# Shaping a minibinder's interface with cytochrome c oxidase subunit 5A

An isoleucine in a loop is the landmark of this site, offering a nonpolar side chain for packing and a backbone for hydrogen bonding. It belongs to the target, mitochondrial cytochrome c oxidase subunit 5A from Caenorhabditis elegans.

Target sequence: GHGDDIMEKWPADKFDNHFINYLNRPEIDGWEVRKALSELHDYDVIPDPKVVEAALRACRRVNDFALAVRFLEAIKIKCGAQKNRDTVYAYIVKQVEPVLKELGIDTPEQLGYGEPEFFVPEPEYWWEKKWYKDYGYDKHPNIQI

Starting binder, 71 residues: GAEERVREARQVVEEEAADSGLSRRRRLRILQFTRLYLAAIRESLPDAETKREADEVERRAREAFDALRRQ

Every structure and effect on binding here comes from computation, not experiment.

The binder's second helix lies across the target's Ile46, Val88 and Tyr91, while its third meets target residues from Glu8 to Phe15. Each mutant is built on the best design so far, called the reference, and compared with it. All changes are in the binder.

## The second helix and the Ile46 patch

The mutant with alanine in place of Arg26, isoleucine in place of Phe33 and glycine in place of Ala40 is set against the reference, and its predicted binding is far inferior. In the reference, Phe33 rests against the target's Ile46, Asn84, Arg85 and Val88, and Ala40 against its Thr87 and Tyr91. Smaller side chains could weaken that packing, but the mutant has no reliable placement to check.

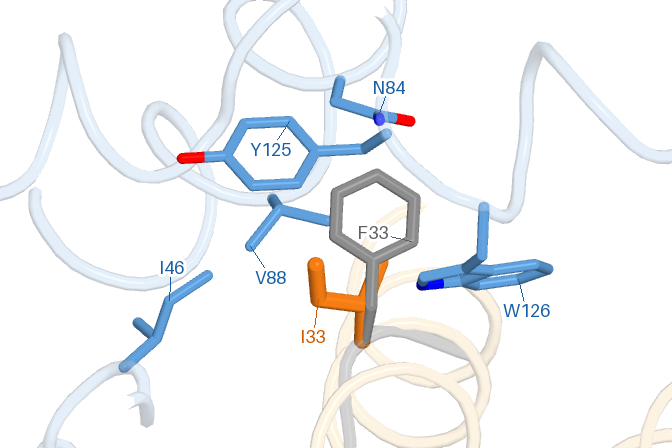
Isoleucine (new, orange) in place of Phe33 (old, gray), overlaid near target Ile46, Asn84 and Val88 (blue). These views use one predicted model apiece and draw its polar contacts as dashes; the discussion ignores those that don't recur across predictions.

Consider proline in place of Arg24, arginine in place of Gln32 and isoleucine in place of Thr34, which together worsen modelled binding. The binder shifts, and Arg32 forms a salt bridge with target Asp16, giving up glutamine's packing and backbone hydrogen bond at target Ile46. Proline cannot replace Arg24's hydrogen bond to the target's Glu8 backbone, and Ile34 only grazes the target. The new bridge seemingly does not repay these losses.

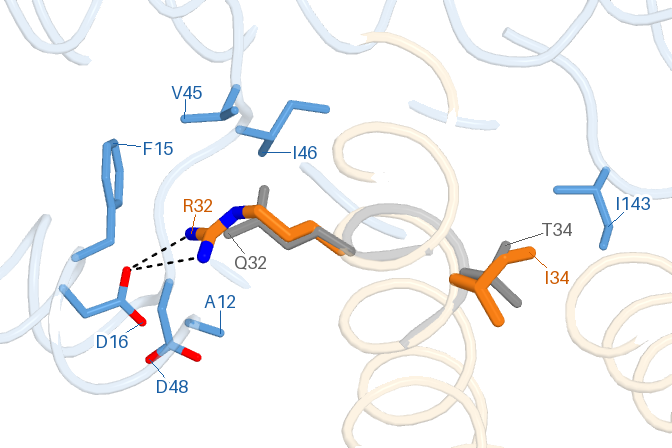
Arginine in place of Gln32 and isoleucine in place of Thr34, with target Asp16, Ile46 and Ile143.

With glutamate in place of Gln11, glycine in place of Ala40 and glutamine in place of Arg60, predicted affinity stands far below the reference's. Of the original residues, only Ala40 steadily touches the target. Glycine removes its methyl group and can loosen a helix, but no dependable complex emerges to show which change matters.

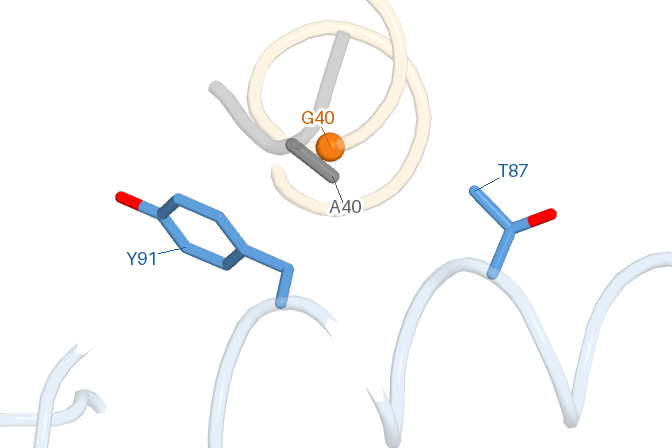
Glycine in place of Ala40, with target Thr87 and Tyr91.

The binder carrying serine in place of Arg25, methionine in place of Arg29 and isoleucine in place of Ala40 is predicted to underperform the reference badly. Both arginines normally lie against the target's acidic Asp44, with Arg25 forming a salt bridge. Lost charge pairing or crowding near target Tyr91 could be responsible, though the mutant's placement is uncertain.

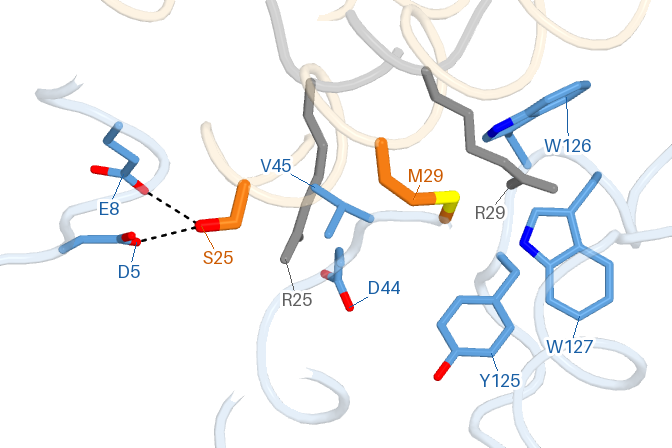
Methionine in place of Arg29 and serine in place of Arg25, with target Glu8, Asp44 and Val45.

Set against the reference, a mutant with histidine in place of Arg25, tryptophan in place of Phe33 and tyrosine in place of Ala40 shows far inferior computed binding. Mostly neutral histidine is a poor salt-bridge partner for target Asp44, and the larger rings may not fit near target Val88 and Tyr91. Without a trustworthy pose, both ideas remain guesses.

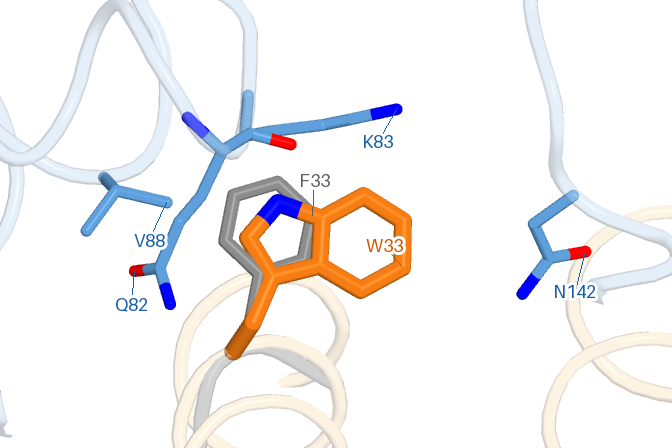
Tryptophan in place of Phe33, with target Gln82, Lys83 and Val88.

Take glutamate in place of Gln11, glycine in place of Ala40 and methionine in place of Arg60, which sharply worsen predicted binding. The binder again cannot be placed reliably. Methionine at position 60 fares like glutamine, so the cause may lie in what those mutants share, including the shift toward negative charge.

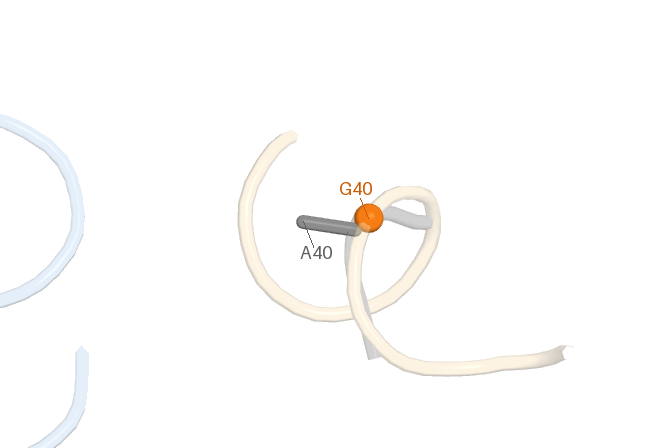
Glycine in place of Ala40, with no target residue near enough to draw.

With leucine in place of Gln32, tryptophan in place of Phe33 and threonine in place of Arg70, expected affinity falls far below the reference's. Leucine's side chain cannot reproduce the hydrogen bond to the target's Ile46 backbone, and tryptophan may again be too bulky. Arg70 only brushes target Lys9 to begin with. The new contacts are too uncertain to read.

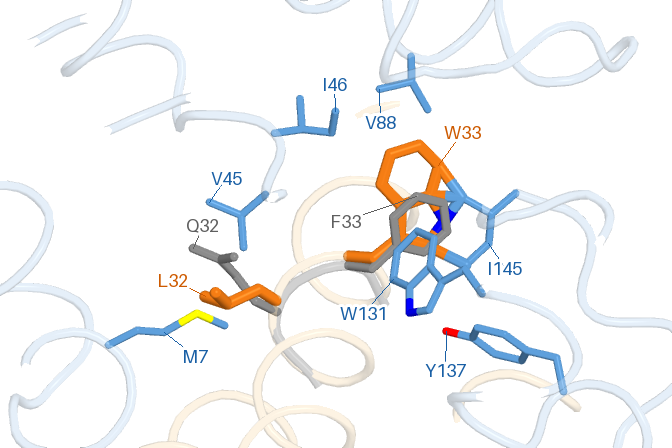
Tryptophan in place of Phe33 and leucine in place of Gln32, with target Val45, Ile46 and Val88.

Carrying aspartate in place of Glu15, leucine in place of Phe33 and tyrosine in place of Leu36, the binder underperforms the reference in modelled binding. Leu33 still meets target Ile46 and Val88, Tyr36 adds hydrogen bonds to the target backbone from Ile46 to Asp48, and Asp15 reaches target Trp131. However, the binder moves, and its Arg24, Gln32 and Tyr37 lose contacts, which may outweigh the gains.

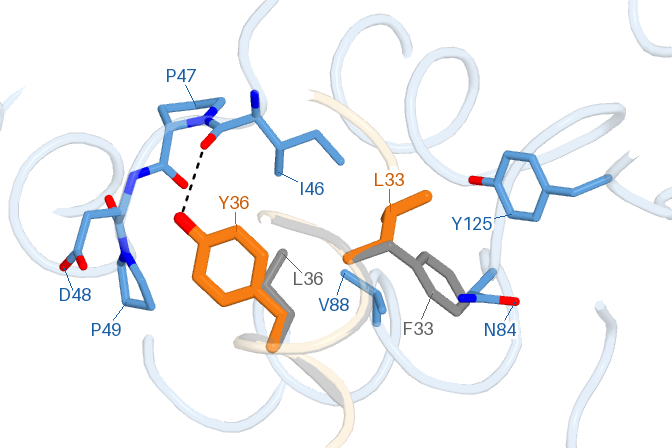
Leucine in place of Phe33 and tyrosine in place of Leu36, with target Ile46, Pro47, Asp48 and Val88.

A mutant with lysine in place of Arg24, asparagine in place of Phe33 and glycine in place of Ala40 is about indistinguishable from the reference in predicted binding. All three positions lose most or all of their contact. In the shifted pose, hydrogen bonds from Arg29 to target Tyr135 and from Gln32 to target Asp48 may compensate. Glycine at position 40 is evidently tolerable in some settings.

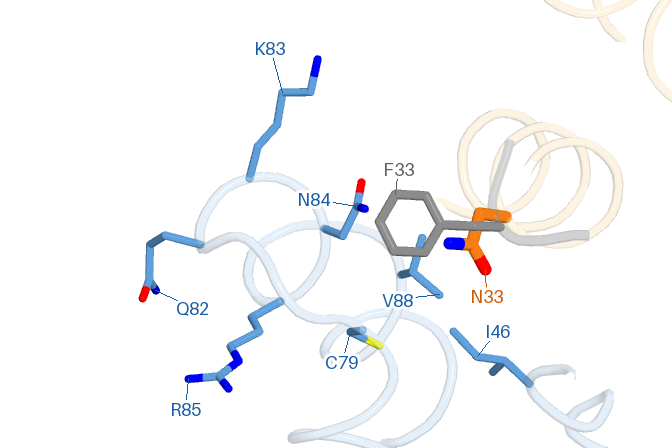
Asparagine in place of Phe33, with target Ile46, Asn84 and Val88.

Now consider proline in place of Arg24, arginine in place of Gln32 and glycine in place of Ala40, which weaken computed binding. Arg32 bridges to target Asp16 and this time keeps the Ile46 backbone bond. Yet position 24 loses contact, Gly40 barely reaches the target, and the binder's Phe33 and Tyr37 shed some packing, plausibly a net loss. The starting design remains the reference.

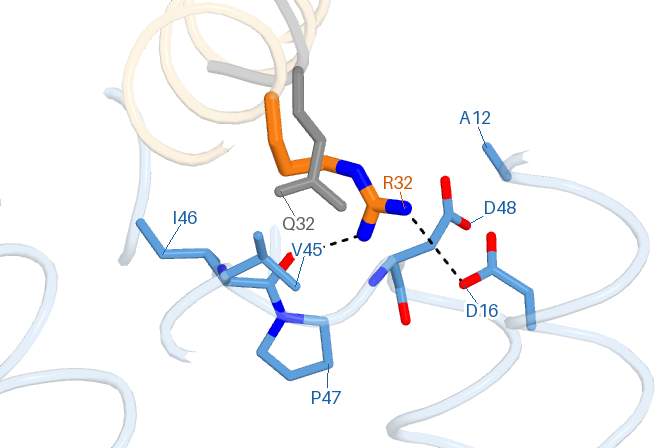
Arginine in place of Gln32, with target Asp16, Val45 and Ile46.

## The third helix and the charged rim

With asparagine in place of Asp47, glutamate in place of Ala48 and alanine in place of Arg70, predicted affinity stands above the reference's. Positions 47 and 48, where a loop enters the third helix, have no steady target contact, and position 70 skims target Lys9 before and after. Removing a positive charge near that lysine might help, and the pose shifts, but the contacts do not explain the gain. All three changes carry forward.

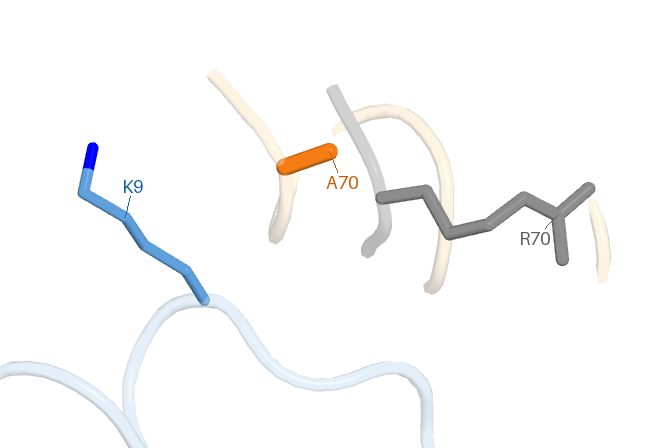
Alanine in place of Arg70, with target Lys9.

The binder carrying lysine in place of Arg29, serine in place of Arg35 and phenylalanine in place of Tyr37 is predicted to underperform this new reference. Lys29 retains a salt bridge to target Asp44 but loses arginine's hydrogen bond to the target's Lys78 backbone. Ser35 gives up the bridge to target Asp48, and Phe37 no longer meets target Val88. Any of these losses could contribute.

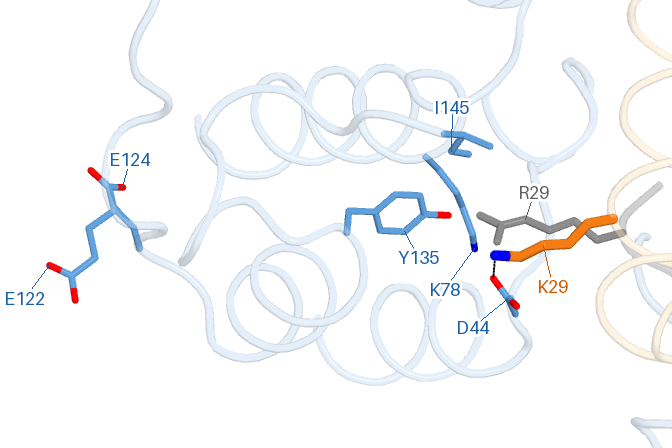
Lysine in place of Arg29, with target Asp44, Lys78 and Ile145.

## The central patch and its neighbours

The mutant with asparagine in place of Gln32, isoleucine in place of Phe33 and leucine in place of Thr50 proves far superior to the reference in predicted binding. The shorter Asn32 keeps the hydrogen bond to the target's Ile46 backbone, and binder Phe65 gains contact with target Val45. Ile33 holds target Ile46, Cys79 and Asn84 but loses Val88, while Leu50 has no steady contact. A snugger fit is possible, though the contacts hardly explain so large a gain. This becomes the reference.

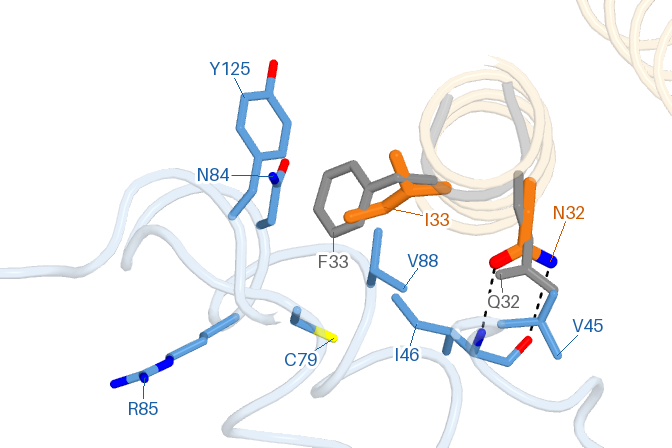
Isoleucine in place of Phe33 and asparagine in place of Gln32, with target Val45, Ile46, Cys79 and Asn84.

Consider glutamate in place of Gln11, alanine in place of Arg26 and glycine in place of Ala40, which leave modelled binding about the same. Packing against target Thr87 and Tyr91 fades, while Arg25 gains a salt bridge to target Asp134 and Arg29 reaches target Tyr135 and Tyr137. These effects may cancel, and the changes are not kept.

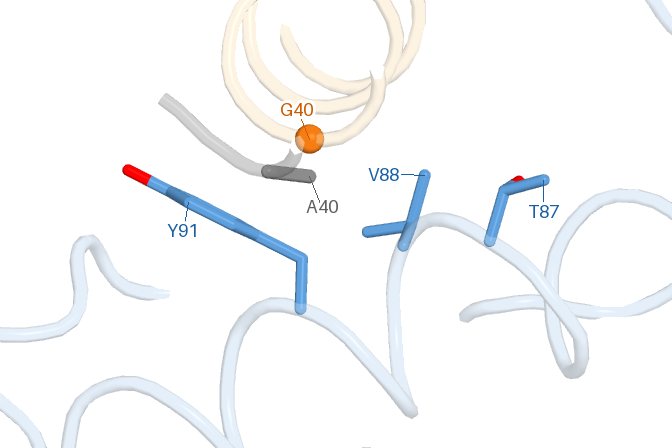
Glycine in place of Ala40, with target Thr87, Val88 and Tyr91.

With tyrosine in place of Arg29, valine in place of Ile30 and histidine in place of Tyr37, computed affinity stands roughly level with the reference's. Arg29 hardly touches the target in this reference, whereas Tyr29 lies against its Asp44, Ile46 and Tyr135 and bonds to its backbone. His37 hydrogen-bonds to target Thr87 but loses Val88, and Val30 makes no steady contact. The added contacts bring no clear advantage, so the reference stays.

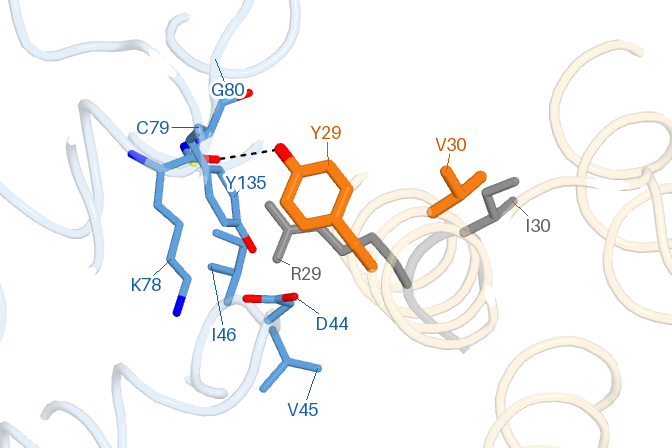
Tyrosine in place of Arg29 and valine in place of Ile30, with target Asp44, Lys78, Cys79 and Tyr135.

Carrying arginine in place of Glu15, alanine in place of Arg26 and phenylalanine in place of Ile33, the binder is predicted to outperform the reference. The restored ring keeps isoleucine's partners and adds target Gln82, Arg85, Val88 and Ile145. As the pose shifts, binder Glu8 pairs with target Lys83 and binder Val12 meets target Ile145. Fuller packing is a plausible cause, but the other changes could contribute without steady contacts of their own. All three carry forward.

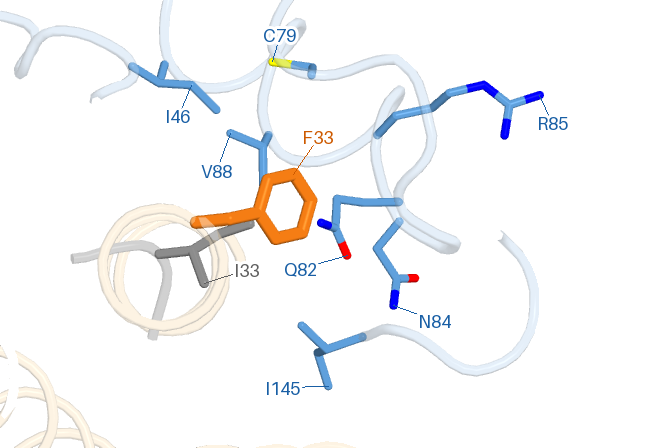
Phenylalanine in place of Ile33, with target Ile46, Cys79, Val88 and Ile145.

Against this reference, a mutant with asparagine in place of Phe33, histidine in place of Tyr37 and valine in place of Ala39 has far inferior predicted binding. Asn33 retains only target Gln82 and His37 only target Thr87, while Val39 still meets target Tyr91. New hydrogen bonds apparently cannot replace the lost aromatic packing. Asn33 is tolerated in the earlier mutant, but that one keeps Tyr37 and faces a weaker reference.

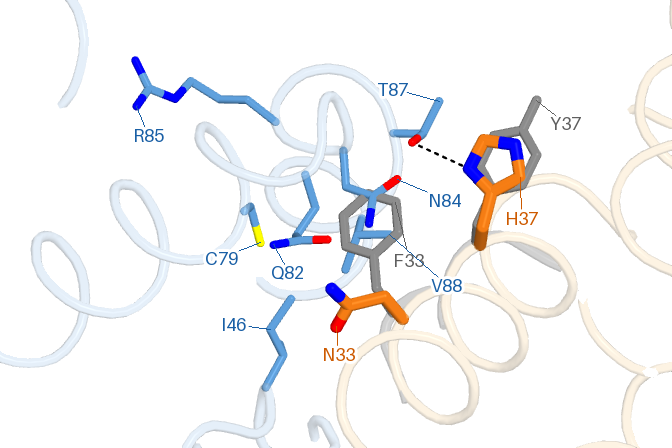
Asparagine in place of Phe33 and histidine in place of Tyr37, with target Gln82, Thr87 and Val88.

Take valine in place of Ile30, arginine in place of Asn32 and arginine in place of Ala70, which leave expected binding essentially alone. Arg32 preserves the contact with target Val45 and the Ile46 backbone bond, which may be why it is tolerated. Positions 30 and 70 have little contact either way. The reference is retained.

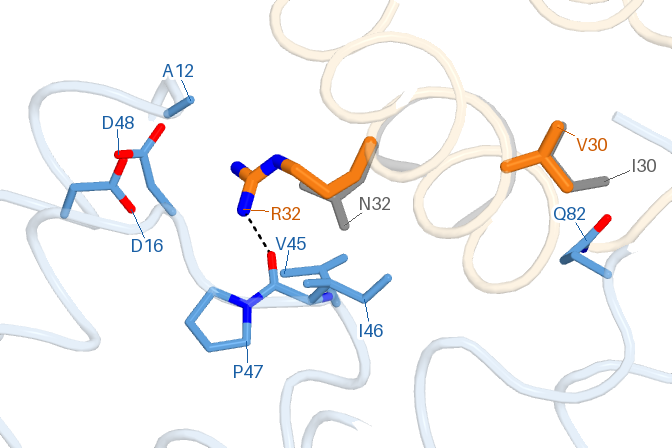
Arginine in place of Asn32 and valine in place of Ile30, with target Val45, Ile46 and Gln82.

## The whole interface

The best design is predicted to bind far better than the start. It carries Arg15, Ala26, Asn32, Asn47, Glu48, Leu50 and Ala70, with Phe33 restored.

Final sequence: GAEERVREARQVVEREAADSGLSRRARLRILNFTRLYLAAIRESLPNEELKREADEVERRAREAFDALRAQ

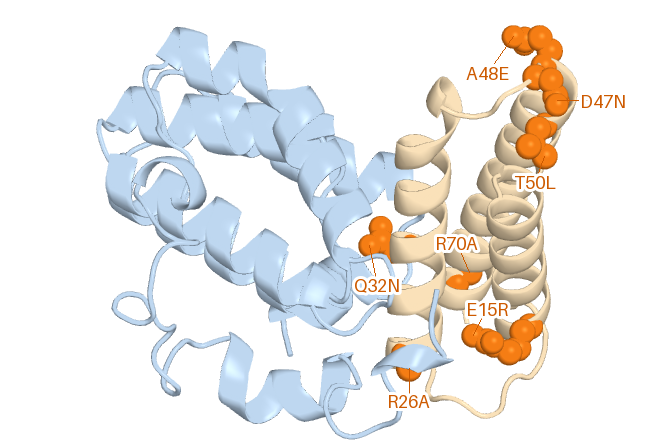
The final complex, with the target pale blue, the binder pale orange and side chains that differ from the start as orange spheres.

The predictions favor a largely nonpolar face on the binder's second helix, with Phe33, Leu36 and Tyr37 covering the target's Ile46 and Val88 patch. Isoleucine can also serve at position 33. At position 32 they favor a hydrogen-bond donor for the target's Ile46 backbone, asparagine in the best design. Small alanines at 39 and 40 suit target Tyr91.

Around that centre, the favored design matches charges: binder Arg25 and Arg29 with target Asp44 and Asp134, Arg35 with target Asp48, Arg24 with target Glu8, Arg62 with target Asp13, and binder Glu8 with target Lys83. The binder's Phe65, Asp66 and Arg69 add packing and backbone hydrogen bonds around target Trp10 and Ala12, though no mutant tests them.

The predictions disfavor combinations that put tryptophan at 33, bulk at 40 or proline at 24, that remove Arg25 and Arg29 together, or that make both 33 and 37 smaller and more polar. Glycine at 40 is sometimes tolerated but never part of an improvement. Because every mutant bundles several changes, these preferences are inferences from combinations and do not isolate any single residue.